Substitutions in an antibody Fv against a Phd_YefM antitoxin

The target was the Phd_YefM antitoxin of a type II toxin-antitoxin system from Hydromonas duriensis.

Target sequence: MLTLTSSEAQNTFGSVIDRSQREIVSVTRRGRVATLVMSPQVLEDYVDGILAMQAERNGMLTAEESEAVLNKFRHA

Starting heavy chain (HC) and light chain (LC), each numbered sequentially: VH: QVQLVQSGAEVKKPGASVKVSCKASGYTFTSSYMHWVRQAPGQGLEWMGYINPDTGFAEYNQKFKDRVTMTRDTSTSTVYMELSSLRSEDTAVYYCAREKGFTSIIDYWGQGTLVTVSS VL: DVVMTQSPLSLPVTLGQPASISCRSSQSLVDFLGTNELHWFQQRPGQSPRRLIYKASNRASGVPDRFSGSGSGTDFTLKISRVEAEDVGVYYCSQSLQLPFTFGGGTKVEIK

Folding the sequences together gives this model.
């Protein structure tokens, strides 16, 4: 994933917005990640993936059961 | 079968402009970023920038910022790179290259377009 | 800009012998999730580059298992366990952590 200093993010903010529609963009201060930039859709995709992995580990859900659980968290 | 097919070789004089096309097929055109990378004769690879074909937004390497423009036509699944104020050091093979989805991974390259700048 | 340094620039190898190519970056290529944004491309004579290894160690589809990538942070290696005639070409590392994306200078692999 793309990683920028806060200066770089400021100077290229159009890229930060555009790219964060599709992936997380990391912003650092003094070599440490201070901020993550993401769209609501990117966040939803990560949350759905985490919930699917947990369901597979915990309940041995079928593909159909896993899909039903994931749909609950996709919002309308 | 992802394919990236580029326009043919060009010969230009210093000060002219060139516009290279890259027609994509075999995938959803708007779901992947498209990069442009050039290679001078006998030299390595140099990243020029990318375009988001969905929004038309482009980001350029600062080296080329004042001379390069990237555009796309979603109806023909084609991206374009235009380089203006050509110099002899712009003689290179220009590649389009697809970034797969959300991965930051370039996975497919066009066949390349030789642009020769000579007086 | 992240500077990518490859060594050696030229690598003559006997058929069937191993080859090893080094790539070093001017700063860490590890992203927030701990992923190395370092990739390897192969360019055979007269051809376009092709993806070989992505994210330091993942072999792209269709790449023979004699190719492997390793390393983390600033120091990465591409290995060919037994060089074949078809492996002749120039190998490039690249980083996708920061804009501009940058490439190593290339390593030319030749059969001696």
């Amino acid at each position: 994933m793309l990683t920028l200093t806060s200066s770089e993010a400021q100077n290229t903010f159009g890229s930060v917005i555009d790219r964060s529609q599709r992936e997380i963009v990391s912003v650092t201060r003094r070599g440490r990640v201070a901020t993550l930039v993401m769209s609501p859709q990117v966040l939803e995709d990560y949350v759905d993936g985490i919930l699917a992995m947990q369901a597979e580990r915990n309940g041995m859900l079928t593909a159909e059961e896993s899909e039903a659980v994931l749909n609950k968290f996709r919002h309308a | 079968q992802v394919q990236l097919v580029q326009s043919g070789a060009e010969v230009k004089k210093p000060g002219a402009s060139v516009k290279v096309s890259c027609k994509a097929s075999g995938y959803t055109f708007t779901s992947s970023y498209m990069h442009w990378v050039r290679q001078a004769p006998g030299q390595g690879l140099e990243w020029m920038g990318y375009i988001n074909p969905d929004t038309g937004f482009a980001e350029y390497n600062q080296k080329f910022k004042d001379r390069v423009t990237m555009t796309r036509d979603t109806s023909t699944s084609t991206v374009y790179m235009e380089l203006s104020s050509l110099r002899s050091e712009d003689t290179a093979v220009y590649y389009c290259a697809r970034e797969k989805g959300f991965t930051s991974i370039i996975d497919y390259w066009g066949q390349g377009t030789l642009v020769t700048v000579s007086s | 800009d992240v500077v990518m340094t490859q060594s050696p620039l030229s690598l003559p190898v006997t058929l069937g012998q191993p080859a090893s190519i080094s790539c070093r970056s001017s700063q860490s290529l590890v992203d927030f999730l701990g992923t190395n944004e370092l990739h390897w491309f192969q360019q055979r004579p007269g051809q376009s580059p092709r993806r070989l290894i992505y994210k330091a160690s993942n072999r792209a589809s269709g790449v023979p298992d004699r190719f492997s990538g390793s390393g983390s942070g600033t120091d990465f290696t591409l290995k060919i366990s037994r060089v074949e005639a078809e492996d002749v070409g120039v190998y490039y590392c690249s980083q996708s952590l920061q804009l501009p994306f940058t490439f190593g200078g290339g390593t030319k692999v030749e059969i001696k």

All structures here were predicted, and each effect reflects a computed assessment of the interface, not a measurement.

1. HC E59T, in CDR-H2, ranked better than the starting design and became the incumbent. Threonine hydrogen-bonded to target S15 and rested against it, as glutamate had, while LC F101 gained contact with target L2. A short, neutral side chain was apparently enough beside this serine, which offers no charge for a carboxylate to pair with.

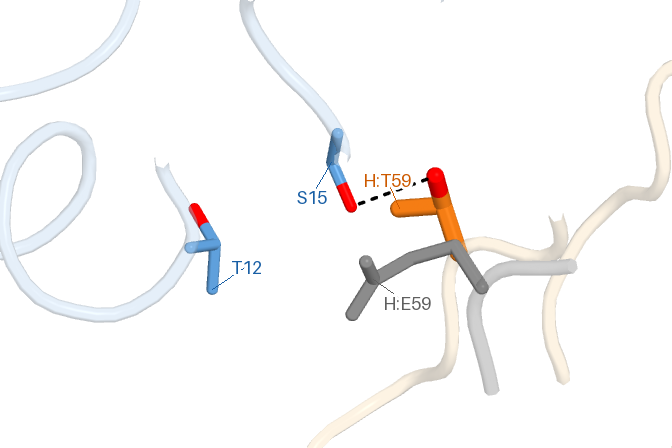
HC E59T beside target T12 and S15, with the old side chain in gray, the new one in orange and target residues in blue. Only one of the repeated predictions is pictured each time, with dashes for its possible hydrogen bonds; a bond that most other predictions lack is treated as absent in the text.

2. HC F57Y, in CDR-H2, left the ranking about level and was not kept. Either ring lay against target G14, S15 and D18, and the added hydroxyl found no new partner on that helix. Elsewhere, LC F32 lost its contact with target M1.

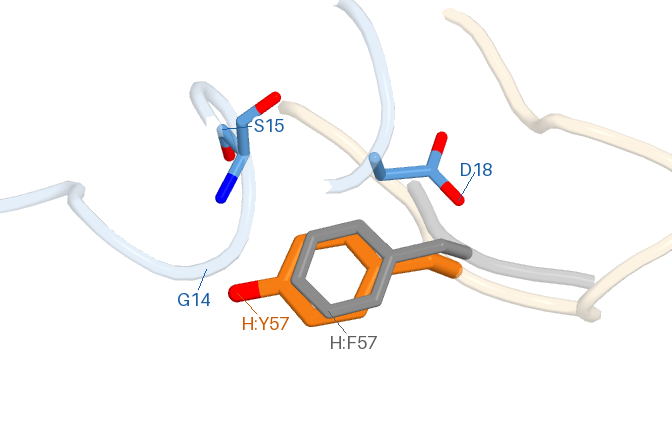
HC F57Y with target G14, S15 and D18.

3. HC E99D, in CDR-H3, made little difference, so the incumbent stayed. Glutamate had formed a salt bridge with target R19, whereas aspartate, one methylene shorter, made no consistent contact. The contacts did not explain why that loss cost so little.

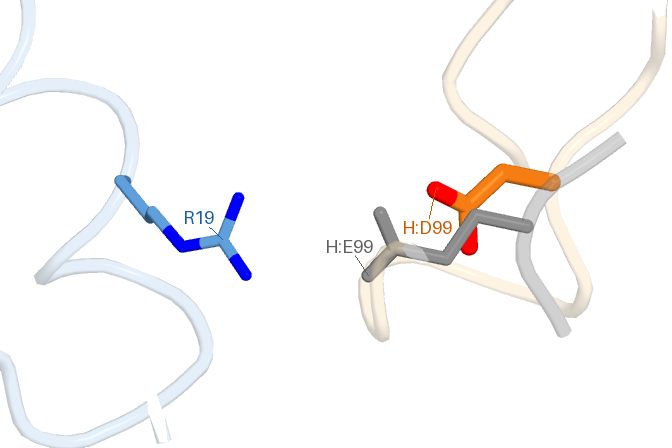
HC E99D with target R19.

4. With HC S32T+S104T, the modelled interface improved, and both substitutions were carried forward. HC position 32, in CDR-H1, had no lasting target contact before or after. In CDR-H3, HC S104 had hydrogen-bonded to target R19, which the threonine only grazed, but HC Y33 gained a hydrogen bond to that arginine's backbone. The branched threonines may have adjusted the loops around HC Y33, though neither was tested alone.

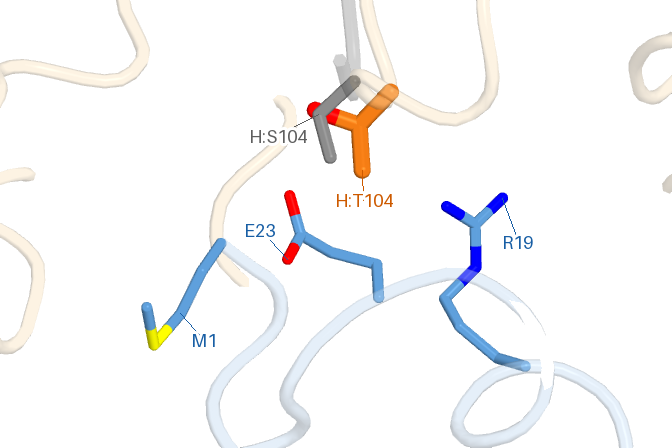
HC S104T with target M1, R19 and E23.

5. HC A58T, in CDR-H2, ranked on a par with the incumbent and was set aside. Alanine had not engaged the target. The backbone of HC T58 now hydrogen-bonded to target S15, while HC T59 lost its bond to the same serine, which suggested an even exchange.

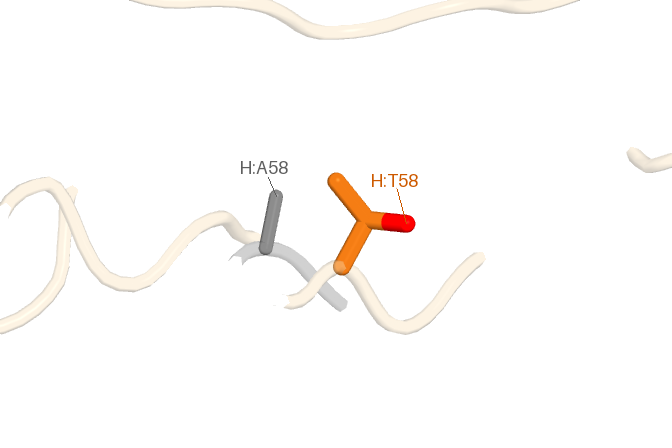
HC A58T, with no target residue near enough to be drawn.

6. HC A58T with LC L97S+Q98Y ranked better and became the incumbent. The hydrogen bond to target S15 again passed from HC T59 to HC T58. In CDR-L3, LC S97 gave up leucine's packing against target T3 but kept the main-chain hydrogen bond to it. LC Y98 now lay against target T3, where glutamine had only brushed target L2 and T3. Since HC A58T alone had been neutral, the gain probably involved the LC pair, perhaps because a broad ring covered this target strand well.

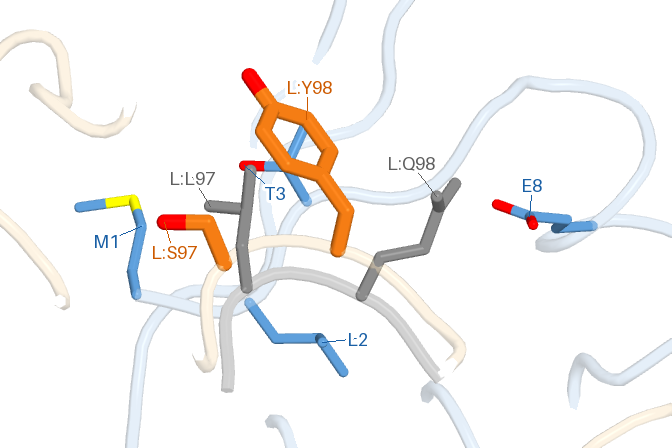
LC L97S+Q98Y with target M1, L2, T3 and E8.

7. LC F101Y, in CDR-L3, ranked worse and was dropped. Phenylalanine had packed against target L2, whereas tyrosine made only glancing contact with target L2 and R19. The hydroxyl probably added unwelcome bulk or polarity to a hydrophobic contact.

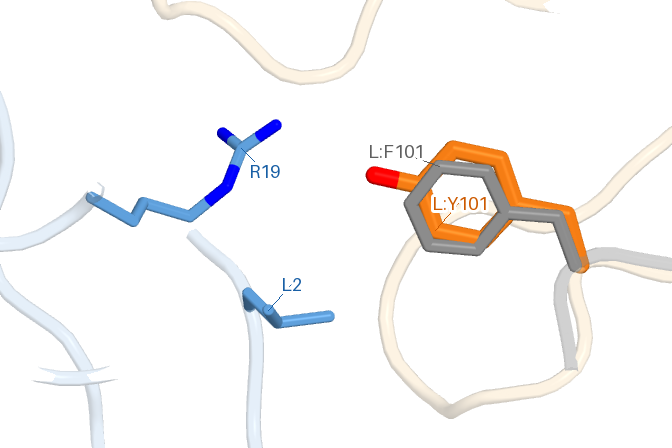
LC F101Y with target L2 and R19.

8. With LC F32Y, in CDR-L1, the modelled interface deteriorated sharply, and phenylalanine was retained. The original ring had contacted both target M1 and L36; tyrosine kept only the latter. A hydroxyl is costly to bury among nonpolar side chains, which may be why so small a change had so large an effect.

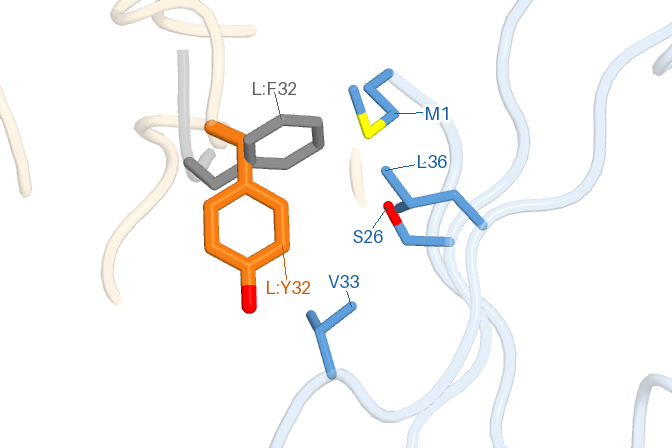
LC F32Y with target M1, S26, V33 and L36.

9. HC T55I+E99D with LC F101W ranked far worse and was discarded. In CDR-H2, isoleucine still touched target D18 but could not supply threonine's hydrogen bond. HC D99 kept the salt bridge to target R19 this time, while LC W101 merely skimmed target L2 and R19. HC Y33 also lost its bond to the target R19 backbone, and HC F57 its packing against target D18. The missing hydroxyl and the oversized ring were both plausible causes, but could not be separated.

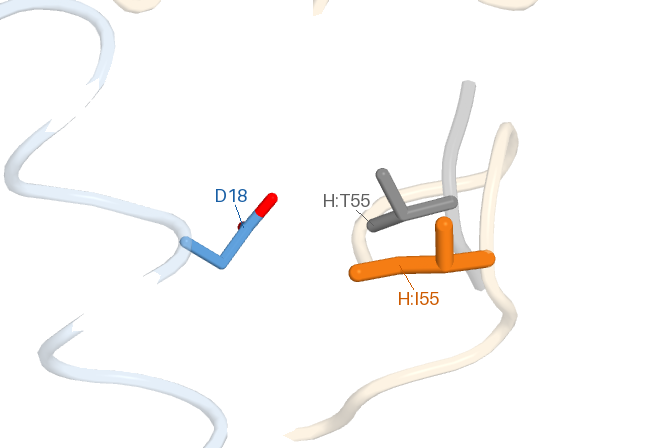
HC T55I with target D18.

10. HC Y50I+F102R ranked worse, leaving the incumbent in place. HC Y50, in CDR-H2, had hydrogen-bonded to target R19 and packed against it; isoleucine scarcely reached it. In CDR-H3, HC R102 met target D18 in a salt bridge, replacing phenylalanine's backbone bond to target R19 and its contact with target R22. HC Y33 shifted its hydrogen bond from target R19 to S15 and gained contact with target D18, and LC L99 reached target E8. Meanwhile, target D18 lost its packing with HC N52 and its bond to HC T55. The new charge pair apparently did not repay the disruption around it.

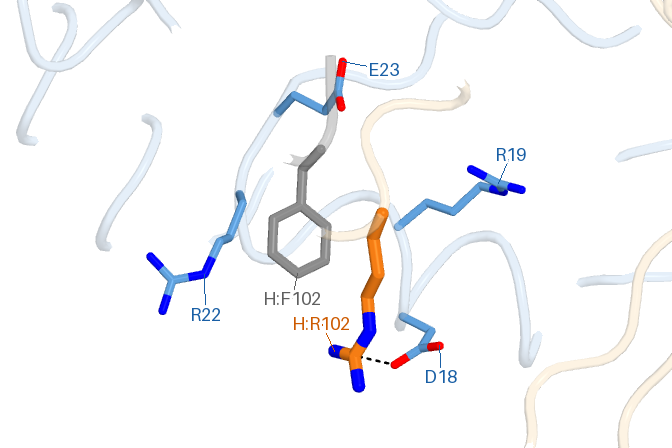
HC F102R with target D18, R19, R22 and E23.

11. HC K100G+F102S with LC S96V improved the modelled interface and became the incumbent. In CDR-H3, HC K100 had made no stable contact, but glycine bonded to target R22 through its backbone. HC S102 gave up phenylalanine's contacts with target R19 and R22, and HC Y50 lost its hydrogen bond to target R19. In return, target R22 gained a backbone bond from HC S31, packing from HC Y33 and a salt bridge with HC E99. LC position 96, in CDR-L3, remained marginal to the interface. Removing a positive charge and a bulky ring may have let the arginine settle among the HC loops, although no substitution was isolated.

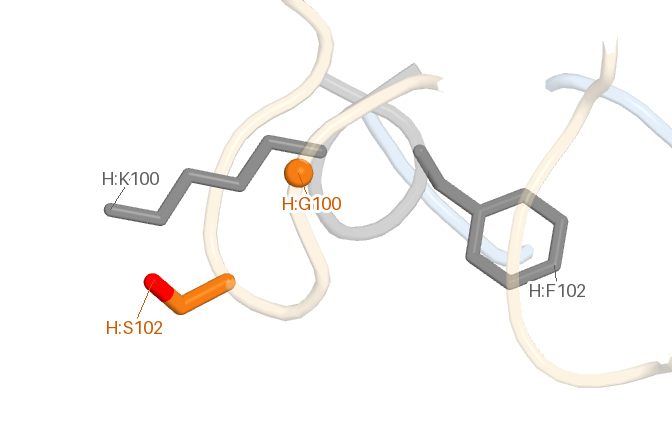
HC K100G+F102S, with the old binder laid onto the new pose and no target residue near enough to be drawn.

12. HC T32Q+Y33S with LC F32R ranked far worse and was not adopted. HC position 32 stayed at the fringe of target R22. HC Y33 had hydrogen-bonded to target D18 and the R19 backbone while lying against target R19 and R22; serine kept only a faint contact with target R19. LC R32 touched target V33 in place of the hydrophobic group of target M1, I24 and L36. The pose shifted, HC G100 and T103 lost their bonds to target R22, and HC T104 left target E23. Losing either aromatic ring could have contributed.

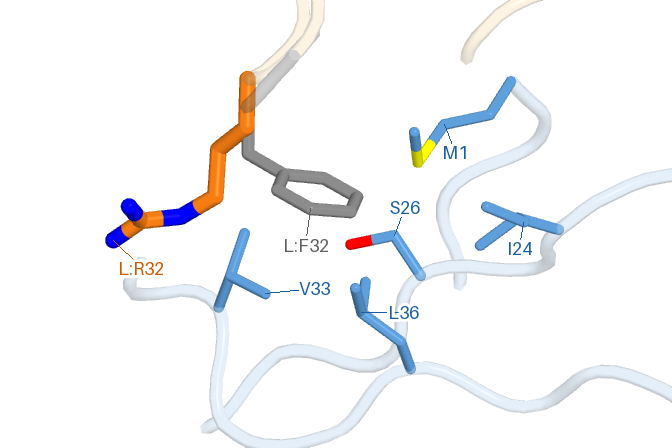
LC F32R with target M1, I24, S26, V33 and L36.

13. For HC F57Y with LC L33K+L99A, the ranking hardly moved, and the incumbent stood. HC Y57 preserved the contacts with target G14 and D18. In CDR-L1, LC K33 kept target Y46 but lost target M1, and in CDR-L3, LC A99 lost leucine's packing with target L2 and L4. A hydrogen bond to the target M1 backbone passed from LC E37 to LC S97. These leucines seemed less important than their contacts implied.

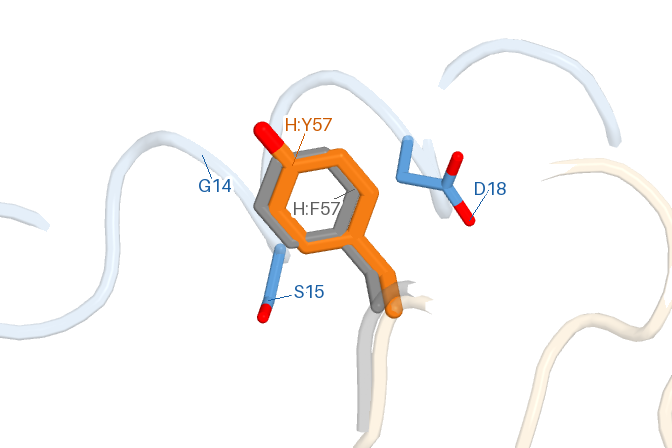
HC F57Y beside target G14, S15 and D18.

14. The variant HC Y33N, in CDR-H1, ranked worse, so tyrosine stayed. Asparagine only grazed target R19 and R22, without the ring's packing or its hydrogen bonds to target D18 and R19, and HC G100 lost its bond to target R22. This single substitution suggested that polarity alone was insufficient here without tyrosine's reach and flat surface.

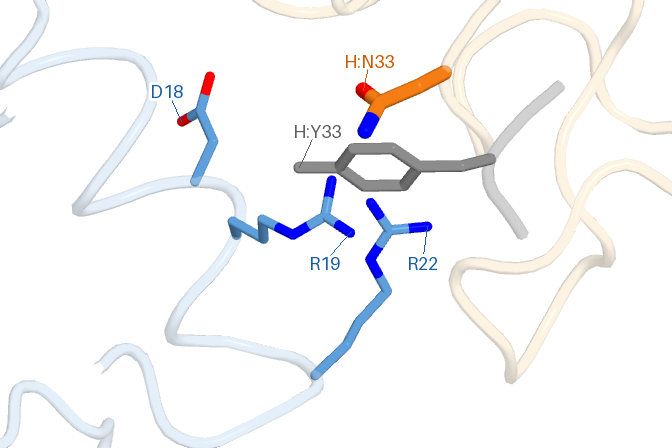
HC Y33N with target D18, R19 and R22.

15. With HC G100L and LC L33G, the modelled interface deteriorated greatly, and neither was kept. HC L100 lost glycine's backbone bond to target R22, while LC G33 retained only a trace of contact with target M1 and none with target Y46. The bond from HC T103 to target R22 also went, as did the packing of HC Y50 and T104 against target R19. Crowding in CDR-H3 was a plausible cause, but removing the LC side chain may also have mattered.

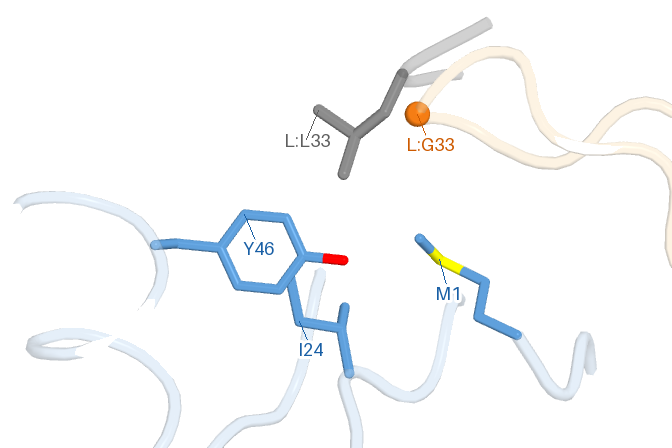
LC L33G with target M1, I24 and Y46.

16. HC T58I with LC L99P ranked about the same and was not carried forward. HC position 58 only brushed target S15 with either side chain. Proline preserved leucine's nonpolar contacts with target L2 and L4, and LC S97 gained a bond to the target M1 backbone without evident benefit.

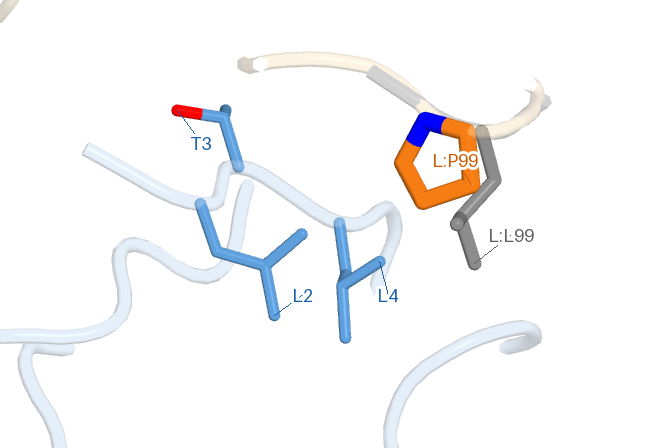
LC L99P with target L2, T3 and L4.

The best design overall was variant 11, carrying HC S32T+A58T+E59T+K100G+F102S+S104T and LC S96V+L97S+Q98Y. It ranked far better than the start, and its interface was predicted with moderate confidence.

Final sequences: VH: QVQLVQSGAEVKKPGASVKVSCKASGYTFTSTYMHWVRQAPGQGLEWMGYINPDTGFTTYNQKFKDRVTMTRDTSTSTVYMELSSLRSEDTAVYYCAREGGSTTIIDYWGQGTLVTVSS VL: DVVMTQSPLSLPVTLGQPASISCRSSQSLVDFLGTNELHWFQQRPGQSPRRLIYKASNRASGVPDRFSGSGSGTDFTLKISRVEAEDVGVYYCSQVSYLPFTFGGGTKVEIK

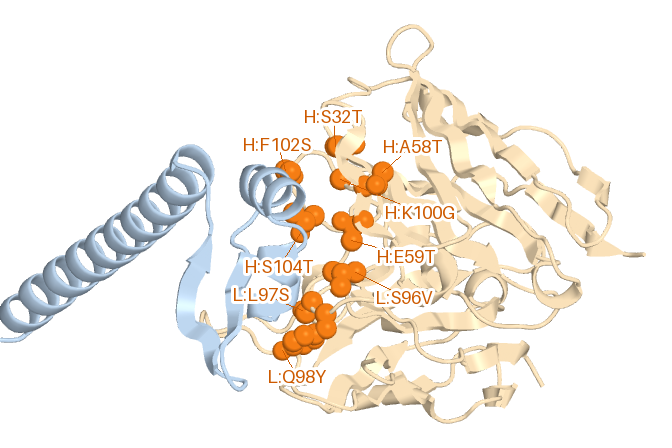
The whole final complex, with the target in pale blue, the binder in pale orange and side chains that differ from the start as orange spheres.

Taken together, the predictions favored a binder that engaged two different surfaces. At the charged helix bearing target D18, R19 and R22, the clearest preference was for tyrosine at HC 33, which combined packing with hydrogen bonding. Combined substitutions also pointed, less firmly, to tyrosine at HC 50, a hydroxyl at HC 55 and small residues at HC 100 and 102, with backbone groups receiving target R22. HC N52 bonded to target D18, and HC E99 paired with both arginines, though aspartate there had been tolerated earlier. A neutral threonine was preferred at HC 59, and either phenylalanine or tyrosine served at HC 57.

At the hydrophobic surface of target M1, L2, I24 and L36, the predictions favored phenylalanine at LC 32 and LC 101, alongside a main-chain bond from LC 97 and probably a ring at LC 98 against target T3. HC 58 and LC 99 were permissive. The changes to avoid, on this computed evidence, were adding a hydroxyl to either of those LC phenylalanines, shrinking HC Y33 and, more tentatively, crowding HC 100 or adding a salt bridge at the expense of the existing hydrogen bonds to the helix.